Target, GemA protein: MTPKQIALIKVAKRQLGLTDDQYRALLLWAGGVESAKDLDAAGFERVMGYLTRLGFKSDWSKRTFGNRPGMASPKQVDLIRDLWRDYSGADDDAALGRWLERSYGVSSLRFLDAPAAQKAITGLRAMTRRKVARTA

Starting nanobody, numbered sequentially along the chain: EVQLLESGGGLVQPGGSLRLSCAASGRTSSILKMAWFRQAPGKERELVSEINGAGITNYADSVKGRFTISRDNSKNTLYLQMNSLKPEDTAVYYCNAIALSRGRMVDYWGQGTLVTVSS

Computed backbone of the complex, before any changes:
């Protein structure tokens, strides 16, 4: 973890108003660590994913998903996360990652190319329609 | 884990006001963010307003300046003050809480309260 990455997480904690207990729980469950300094690259991405879903606005999401030819666009990434939340009832990036791995062979949204992102969008919409039909 | 109960919906004339309340109970310390959503017949559920633990708020453009979200942490209650109501505000309003539960962010929803804006 770089000093800039650690600072970004601490800014997010303050901006989101996370209590110390909530912050430590997020690091443990999403990042697998007790301190932000100990995050590996995958843990940092999961933690930032949760922080972004809670409303933390930063250039990190734009840098990670924007301006990548042939890869999922920021709009596609945001839409996939929204559709997953609608389908699953939870904003759970780890569960989304497992679904992406089973369905498209990638471990996270940042590795999803544009054609696969479109298939994921179509698939999530179909899954949600089937779920609503079963509960209607 | 978390239960949400809305109240304050009803019938009101255009230009009128209503105040919605949402009482949270259960493991309320796990709540990271709260929001109001609404769903009009035949439409998708949409975000109306949200408030985080630091008191930072966001509003949908269609309600900005007319609606005010607030939270009373001592009572674990979320409010939505709705002023200058329009017929297009007619919808079922849902209270939402995002909580951290067993390493997952989980959405909790109330049952909804109907707001009807009509002459």
């Amino acid at each position: 973890m770089t000093p800039k990455q650690i600072a970004l997480i601490k800014v997010a904690k303050r901006q989101l108003g996370l209590t110390d207990d909530q912050y430590r729980a997020l690091l443990l469950w999403a990042g697998g660590v007790e301190s932000a300094k100990d995050l590996d690259a995958a843990g940092f991405e999961r933690v930032m994913g949760y922080l972004t879903r809670l409303g933390f606005k930063s250039d990190w999401s734009k840098r990670t998903f924007g301006n990548r030819p042939g890869m999922a666009s920021p709009k596609q990434v945001d839409l996939i996360r929204d559709l997953w939340r609608d389908y699953s009832g939870a904003d759970d990036d780890a569960a989304l990652g497992r679904w992406l791995e089973r369905s498209y062979g990638v471990s996270s949204l940042r590795f999803l190319d544009a054609p696969a992102a479109q298939k994921a969008i179509t698939g999530l919409r179909a899954m949600t329609r089937r779920k609503v039909a079963r509960t209607a | 884990e978390v239960q949400l109960l809305e109240s304050g919906g009803g019938l009101v004339q255009p230009g009128g006001s209503l105040r919605l309340s949402c009482a949270a109970s259960g493991r309320t310390s796990s709540i990271l963010k709260m929001a109001w959503f609404r769903q009009a017949p035949g439409k998708e559920r949409e975000l109306v307003s949200e408030i985080n633990g630091a008191g930072i708020t966001n509003y949908a453009d269609s309600v900005k300046g007319r609606f005010t979200i607030s939270r009373d942490n001592s009572k674990n209650t979320l409010y939505l003050q709705m002023n200058s109501l329009k017929p297009e505000d007619t919808a079922v309003y849902y209270c939402n809480a995002i909580a951290l539960s067993r390493g997952r962010m989980v959405d909790y929803w109330g049952q909804g309260t109907l707001v009807t804006v009509s002459s």

All structures and effects on binding here are a model's predictions, not measurements.

The first mutant is Gly53→Ser in the binder's CDR2, where glycine makes a backbone-to-backbone hydrogen bond with target Leu16. In our computational screen, this replacement is predicted to weaken binding. The model cannot place the mutant reliably, but such a close backbone approach may leave little room for a side chain.

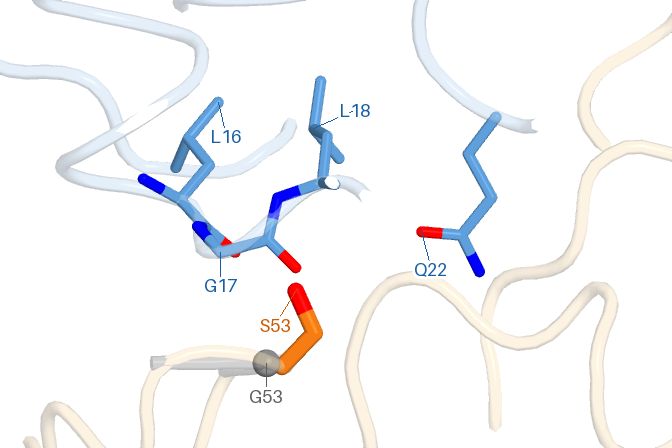
Gly53→Ser overlaid on the parent's pose, with the old residue gray, the new one orange, and target Leu16, Gly17, Leu18 and Gln22 blue. In every panel, a dashed line is a polar contact in that particular model; the discussion ignores those that don't recur across predictions.

Leu32→Phe changes a CDR1 leucine that rests against target Gln22 and Leu54. With it in place, the binder is predicted to underperform the parent. No dependable arrangement emerges; a rigid ring may fit this spot less well than leucine does.

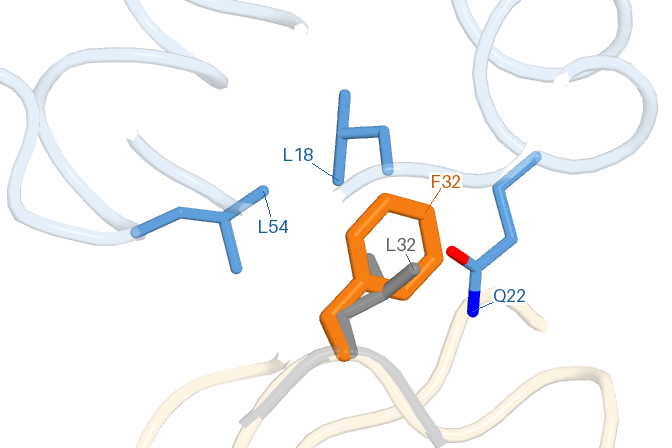
Leu32→Phe beside target Leu18, Gln22 and Leu54.

Ile31→Ser alters a CDR1 residue whose backbone hydrogen-bonds to target Gln22. Our read of the prediction: probably a loss in affinity. The new contacts are uncertain. Serine has the same backbone groups, which suggests that the isoleucine side chain matters too.

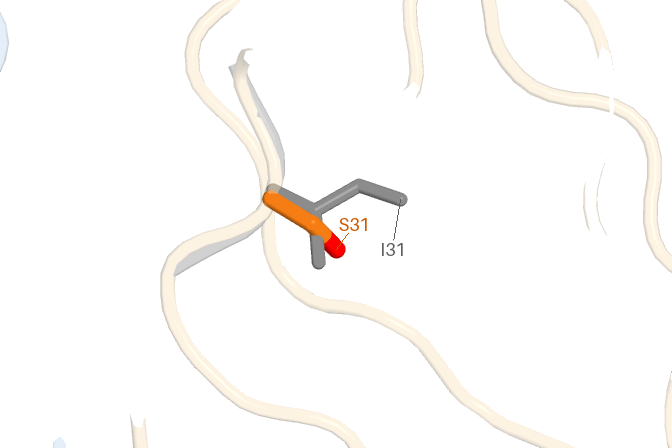
Ile31→Ser, with no target residue near enough to draw.

Leu32→Tyr replaces the leucine lying against target Gln22 and Leu54. Set against the parent, this mutant is a weaker binder in the model. Its placement is unresolved, but both aromatics now fare worse than leucine, so ring bulk is a plausible cause.

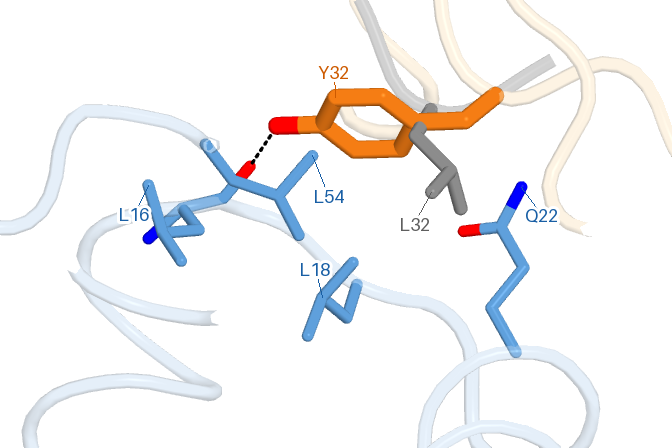
Leu32→Tyr beside target Leu16, Leu18, Gln22 and Leu54.

Ala54→His changes a CDR2 alanine that only grazes target Arg14, Gln15, Leu16 and Gly17. Predicted binding goes down sharply. The model settles on no clear complex; histidine may be too large to sit so near this stretch of the target.

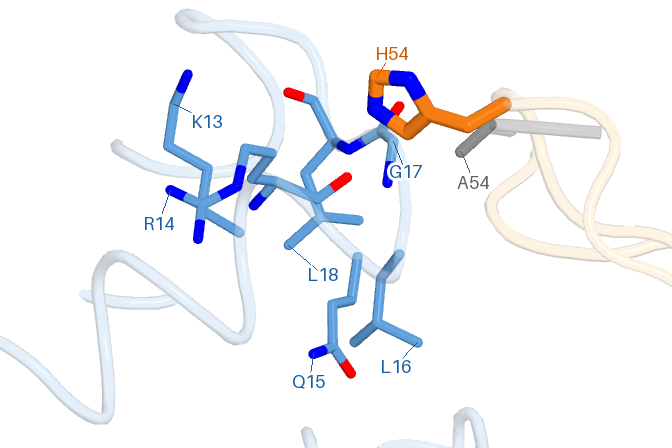
Ala54→His overlaid on the parent's pose, with target Lys13 through Leu18.

Ile31→Phe puts a ring on the residue whose backbone bonds to target Gln22. Our screen predicts weaker binding. There are no trustworthy contacts to explain this, though isoleucine may support the shape of CDR1 in a way that neither serine nor phenylalanine does.

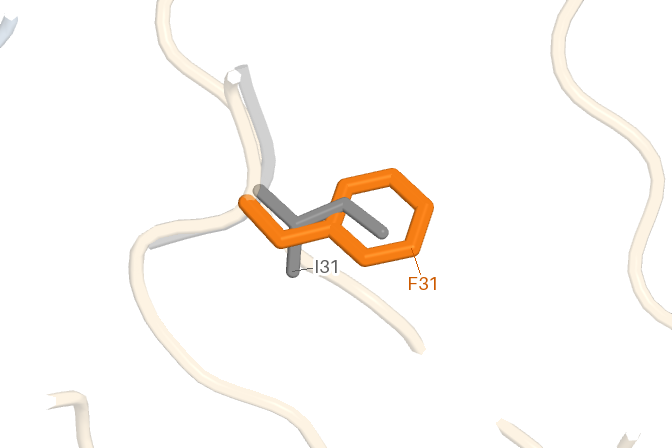
Ile31→Phe overlaid on the parent's pose, with no target residue close enough to show.

Arg104→Gly removes a CDR3 side chain that forms a salt bridge with target Asp92. With glycine in place, the binder is predicted to outperform the parent, and it becomes the new parent. Gly104 just brushes target Trp29, Tyr50 and Asp91, while binder Arg102 now lies against Trp29. Glycine's flexibility may let the loop settle in a way that outweighs the lost salt bridge.

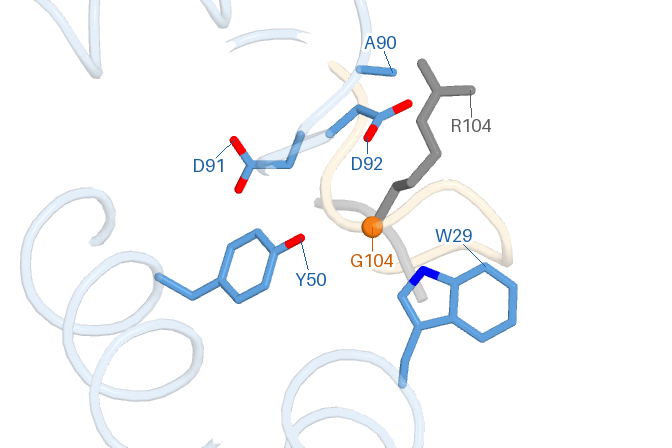
Arg104→Gly with target Trp29, Tyr50, Ala90, Asp91 and Asp92.

Gly53→Arg/Gly104→Arg replaces the glycine bonded to the backbone of target Leu16 and the one skimming target Trp29, Tyr50 and Asp91. Against the parent, this mutant is modelled as a far weaker binder. Its geometry is uncertain. It undoes the previous gain and may also crowd CDR2, so both replacements could contribute.

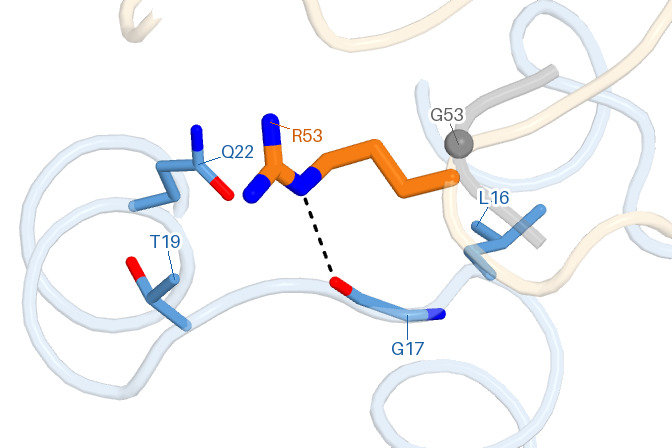
Gly53→Arg with target Leu16, Gly17, Thr19 and Gln22.

Ile31→Leu/Arg102→Val changes the residue bonded through its backbone to target Gln22 and the arginine leaning on target Trp29. Computed binding goes down. No reliable structure results. Valine may be too short to reach the tryptophan ring, but its effect cannot be separated from that of Leu31.

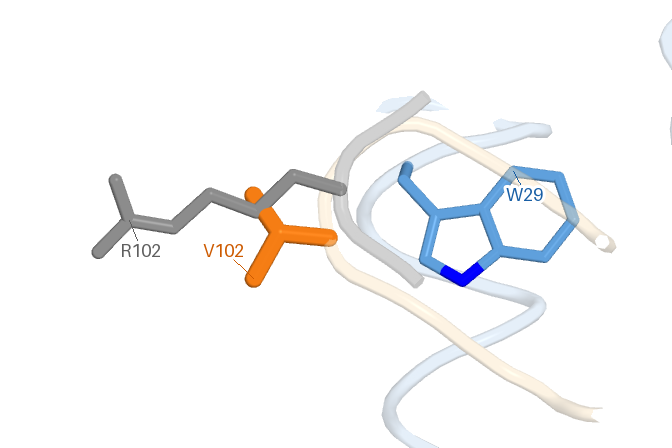
Arg102→Val with target Trp29.

Leu100→Phe enlarges a CDR3 residue that touches target Ala25. In our screen, it is predicted to leave binding about unchanged, and the parent stays. The ring reaches target Ala25, Leu26 and Trp29, but binder Lys33 no longer rests on target Leu54, nor binder Arg102 on Trp29. The gains and losses seem to cancel.

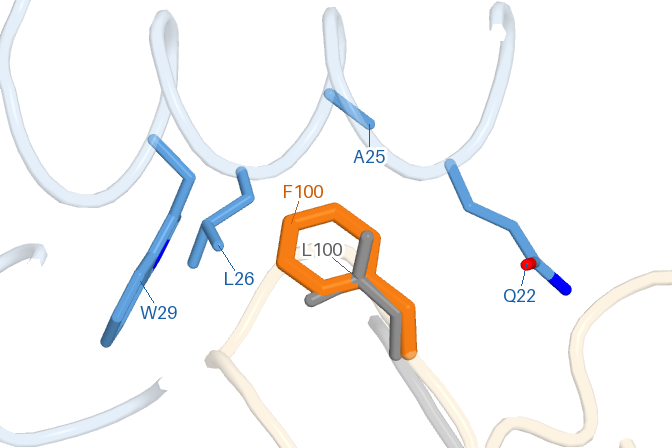
Leu100→Phe with target Gln22, Ala25, Leu26 and Trp29.

Asn52→Tyr/Val106→Trp alters CDR2 and CDR3. Binder Asn52 hydrogen-bonds to the backbone of target Gln15 and contacts target Leu16, while Val106 lightly touches target Gly89 and Ala90. With both in place, the binder is expected to underperform the parent. Its position on the target is unclear; losing the asparagine's bond or adding bulk at either site could be responsible.

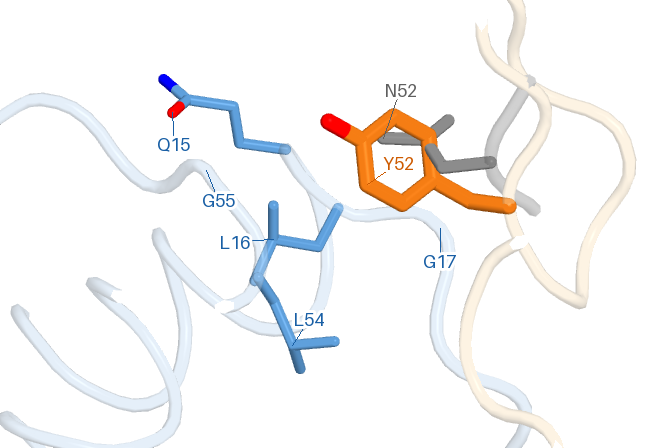
Asn52→Tyr with target Gln15, Leu16, Gly17, Leu54 and Gly55.

Met105→Leu changes a CDR3 residue that sits against target Tyr50, Leu54 and Asp91 and shares a backbone hydrogen bond with Asp91. Our read of the prediction: probably a large gain in affinity, and the replacement is carried forward. Leu105 contacts target Tyr50, Arg53 and Leu54, without the Asp91 contacts in this model, and binder Leu100 gains target Leu26 and Tyr50. The shorter, branched side chain may seat the loop more snugly on these helices.

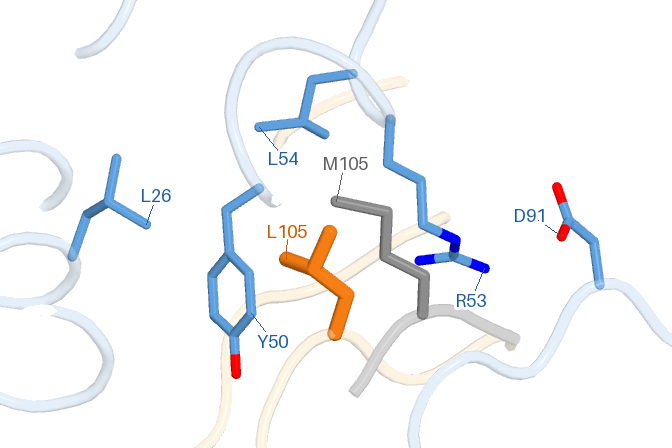
Met105→Leu with target Leu26, Tyr50, Arg53, Leu54 and Asp91.

Ile31→Gly/Gly53→Arg changes residues whose backbones bond to target Gln22 and Leu16, respectively. Set against the parent, the mutant is a far weaker binder in the prediction. Gly31 keeps no consistent contact, and binder Ser29 also loses its bond to Gln22. Arg53 now touches target Gly17 and bonds to its backbone in place of Leu16's. Both loops appear disturbed, so neither replacement can be singled out.

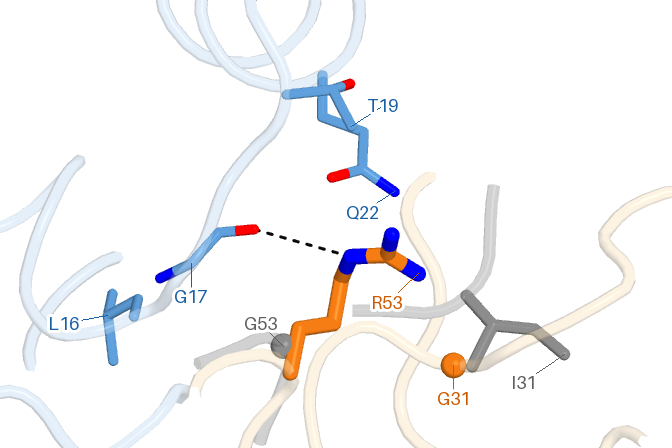
Ile31→Gly/Gly53→Arg with target Leu16, Gly17, Thr19 and Gln22.

Ser29→Asp/Leu100→Ile replaces a CDR1 serine whose backbone bonds to target Gln22 and the leucine now nestled against target Ala25, Leu26, Trp29 and Tyr50. Our screen predicts stronger binding, and this mutant becomes the parent. Both new residues keep the same partners, so the contacts do not explain the gain, and either replacement or both could account for it.

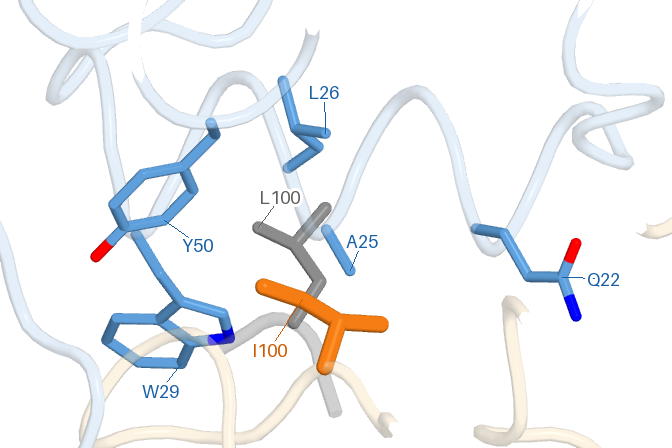
Leu100→Ile with target Gln22, Ala25, Leu26, Trp29 and Tyr50.

Ile31→Leu, this time alone, moves the side-chain branch of the residue whose backbone bonds to target Gln22. With leucine in place, the binder is predicted to underperform the parent. That bond survives, but binder Lys33 loses its hydrogen bond to the backbone of target Arg53, and binder Asp107 no longer presses against target Arg85. These indirect losses suggest that isoleucine's shape helps set how the binder sits.

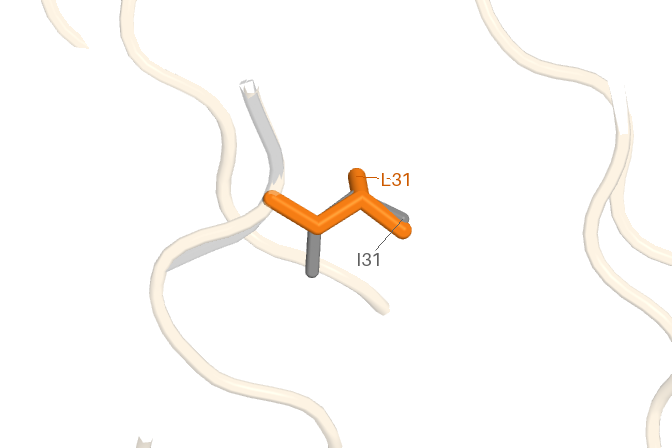
Ile31→Leu with the parent overlaid on the new pose and no target residue near enough to draw.

The best design carries Ser29→Asp/Leu100→Ile/Arg104→Gly/Met105→Leu. It is predicted to bind far better than the starting nanobody, and its interface is modelled with confidence.

Final sequence: EVQLLESGGGLVQPGGSLRLSCAASGRTDSILKMAWFRQAPGKERELVSEINGAGITNYADSVKGRFTISRDNSKNTLYLQMNSLKPEDTAVYYCNAIAISRGGLVDYWGQGTLVTVSS

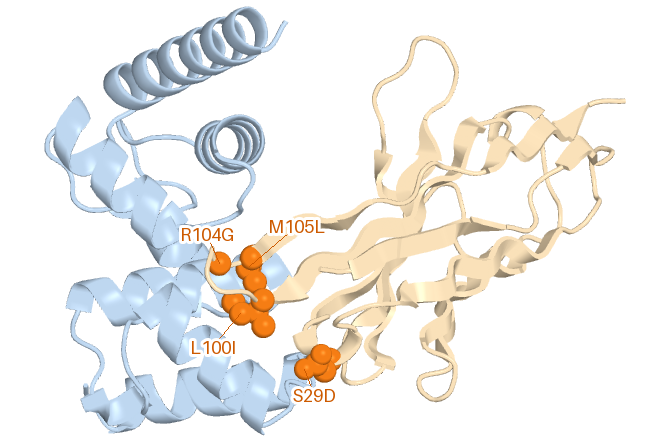
The final complex, with the target pale blue, the binder pale orange and the side chains that differ from the start as orange spheres.

Against GemA, the predictions favor a CDR3 that presents branched aliphatic side chains to the target's helices. Binder Leu105 lies against target Tyr50, Arg53 and Leu54, and in the final model it also contacts target Asp91 and bonds to its backbone. Binder Ile100 covers target Ala25, Leu26, Trp29 and Tyr50; leucine reaches the same residues, and phenylalanine brings no net gain. Glycine is favored over arginine at binder position 104, even at the cost of a salt bridge. Binder Arg102 on target Trp29, binder Lys33 and Ile98 on target Leu54, and the salt bridge from binder Asp107 to target Arg85 also line the interface, though none is tested alone.

In CDR1 and CDR2, the predictions favor preserving the hydrogen bonds from the backbones of binder Asp29 and Ile31 to target Gln22, from binder Asn52 to target Gln15, and from binder Gly53 to target Leu16. They prefer isoleucine at binder position 31, even over leucine, along with leucine at 32, glycine at 53 and a small alanine at 54. They disfavor aromatic rings at 31 and 32 and added bulk at 53 and 54.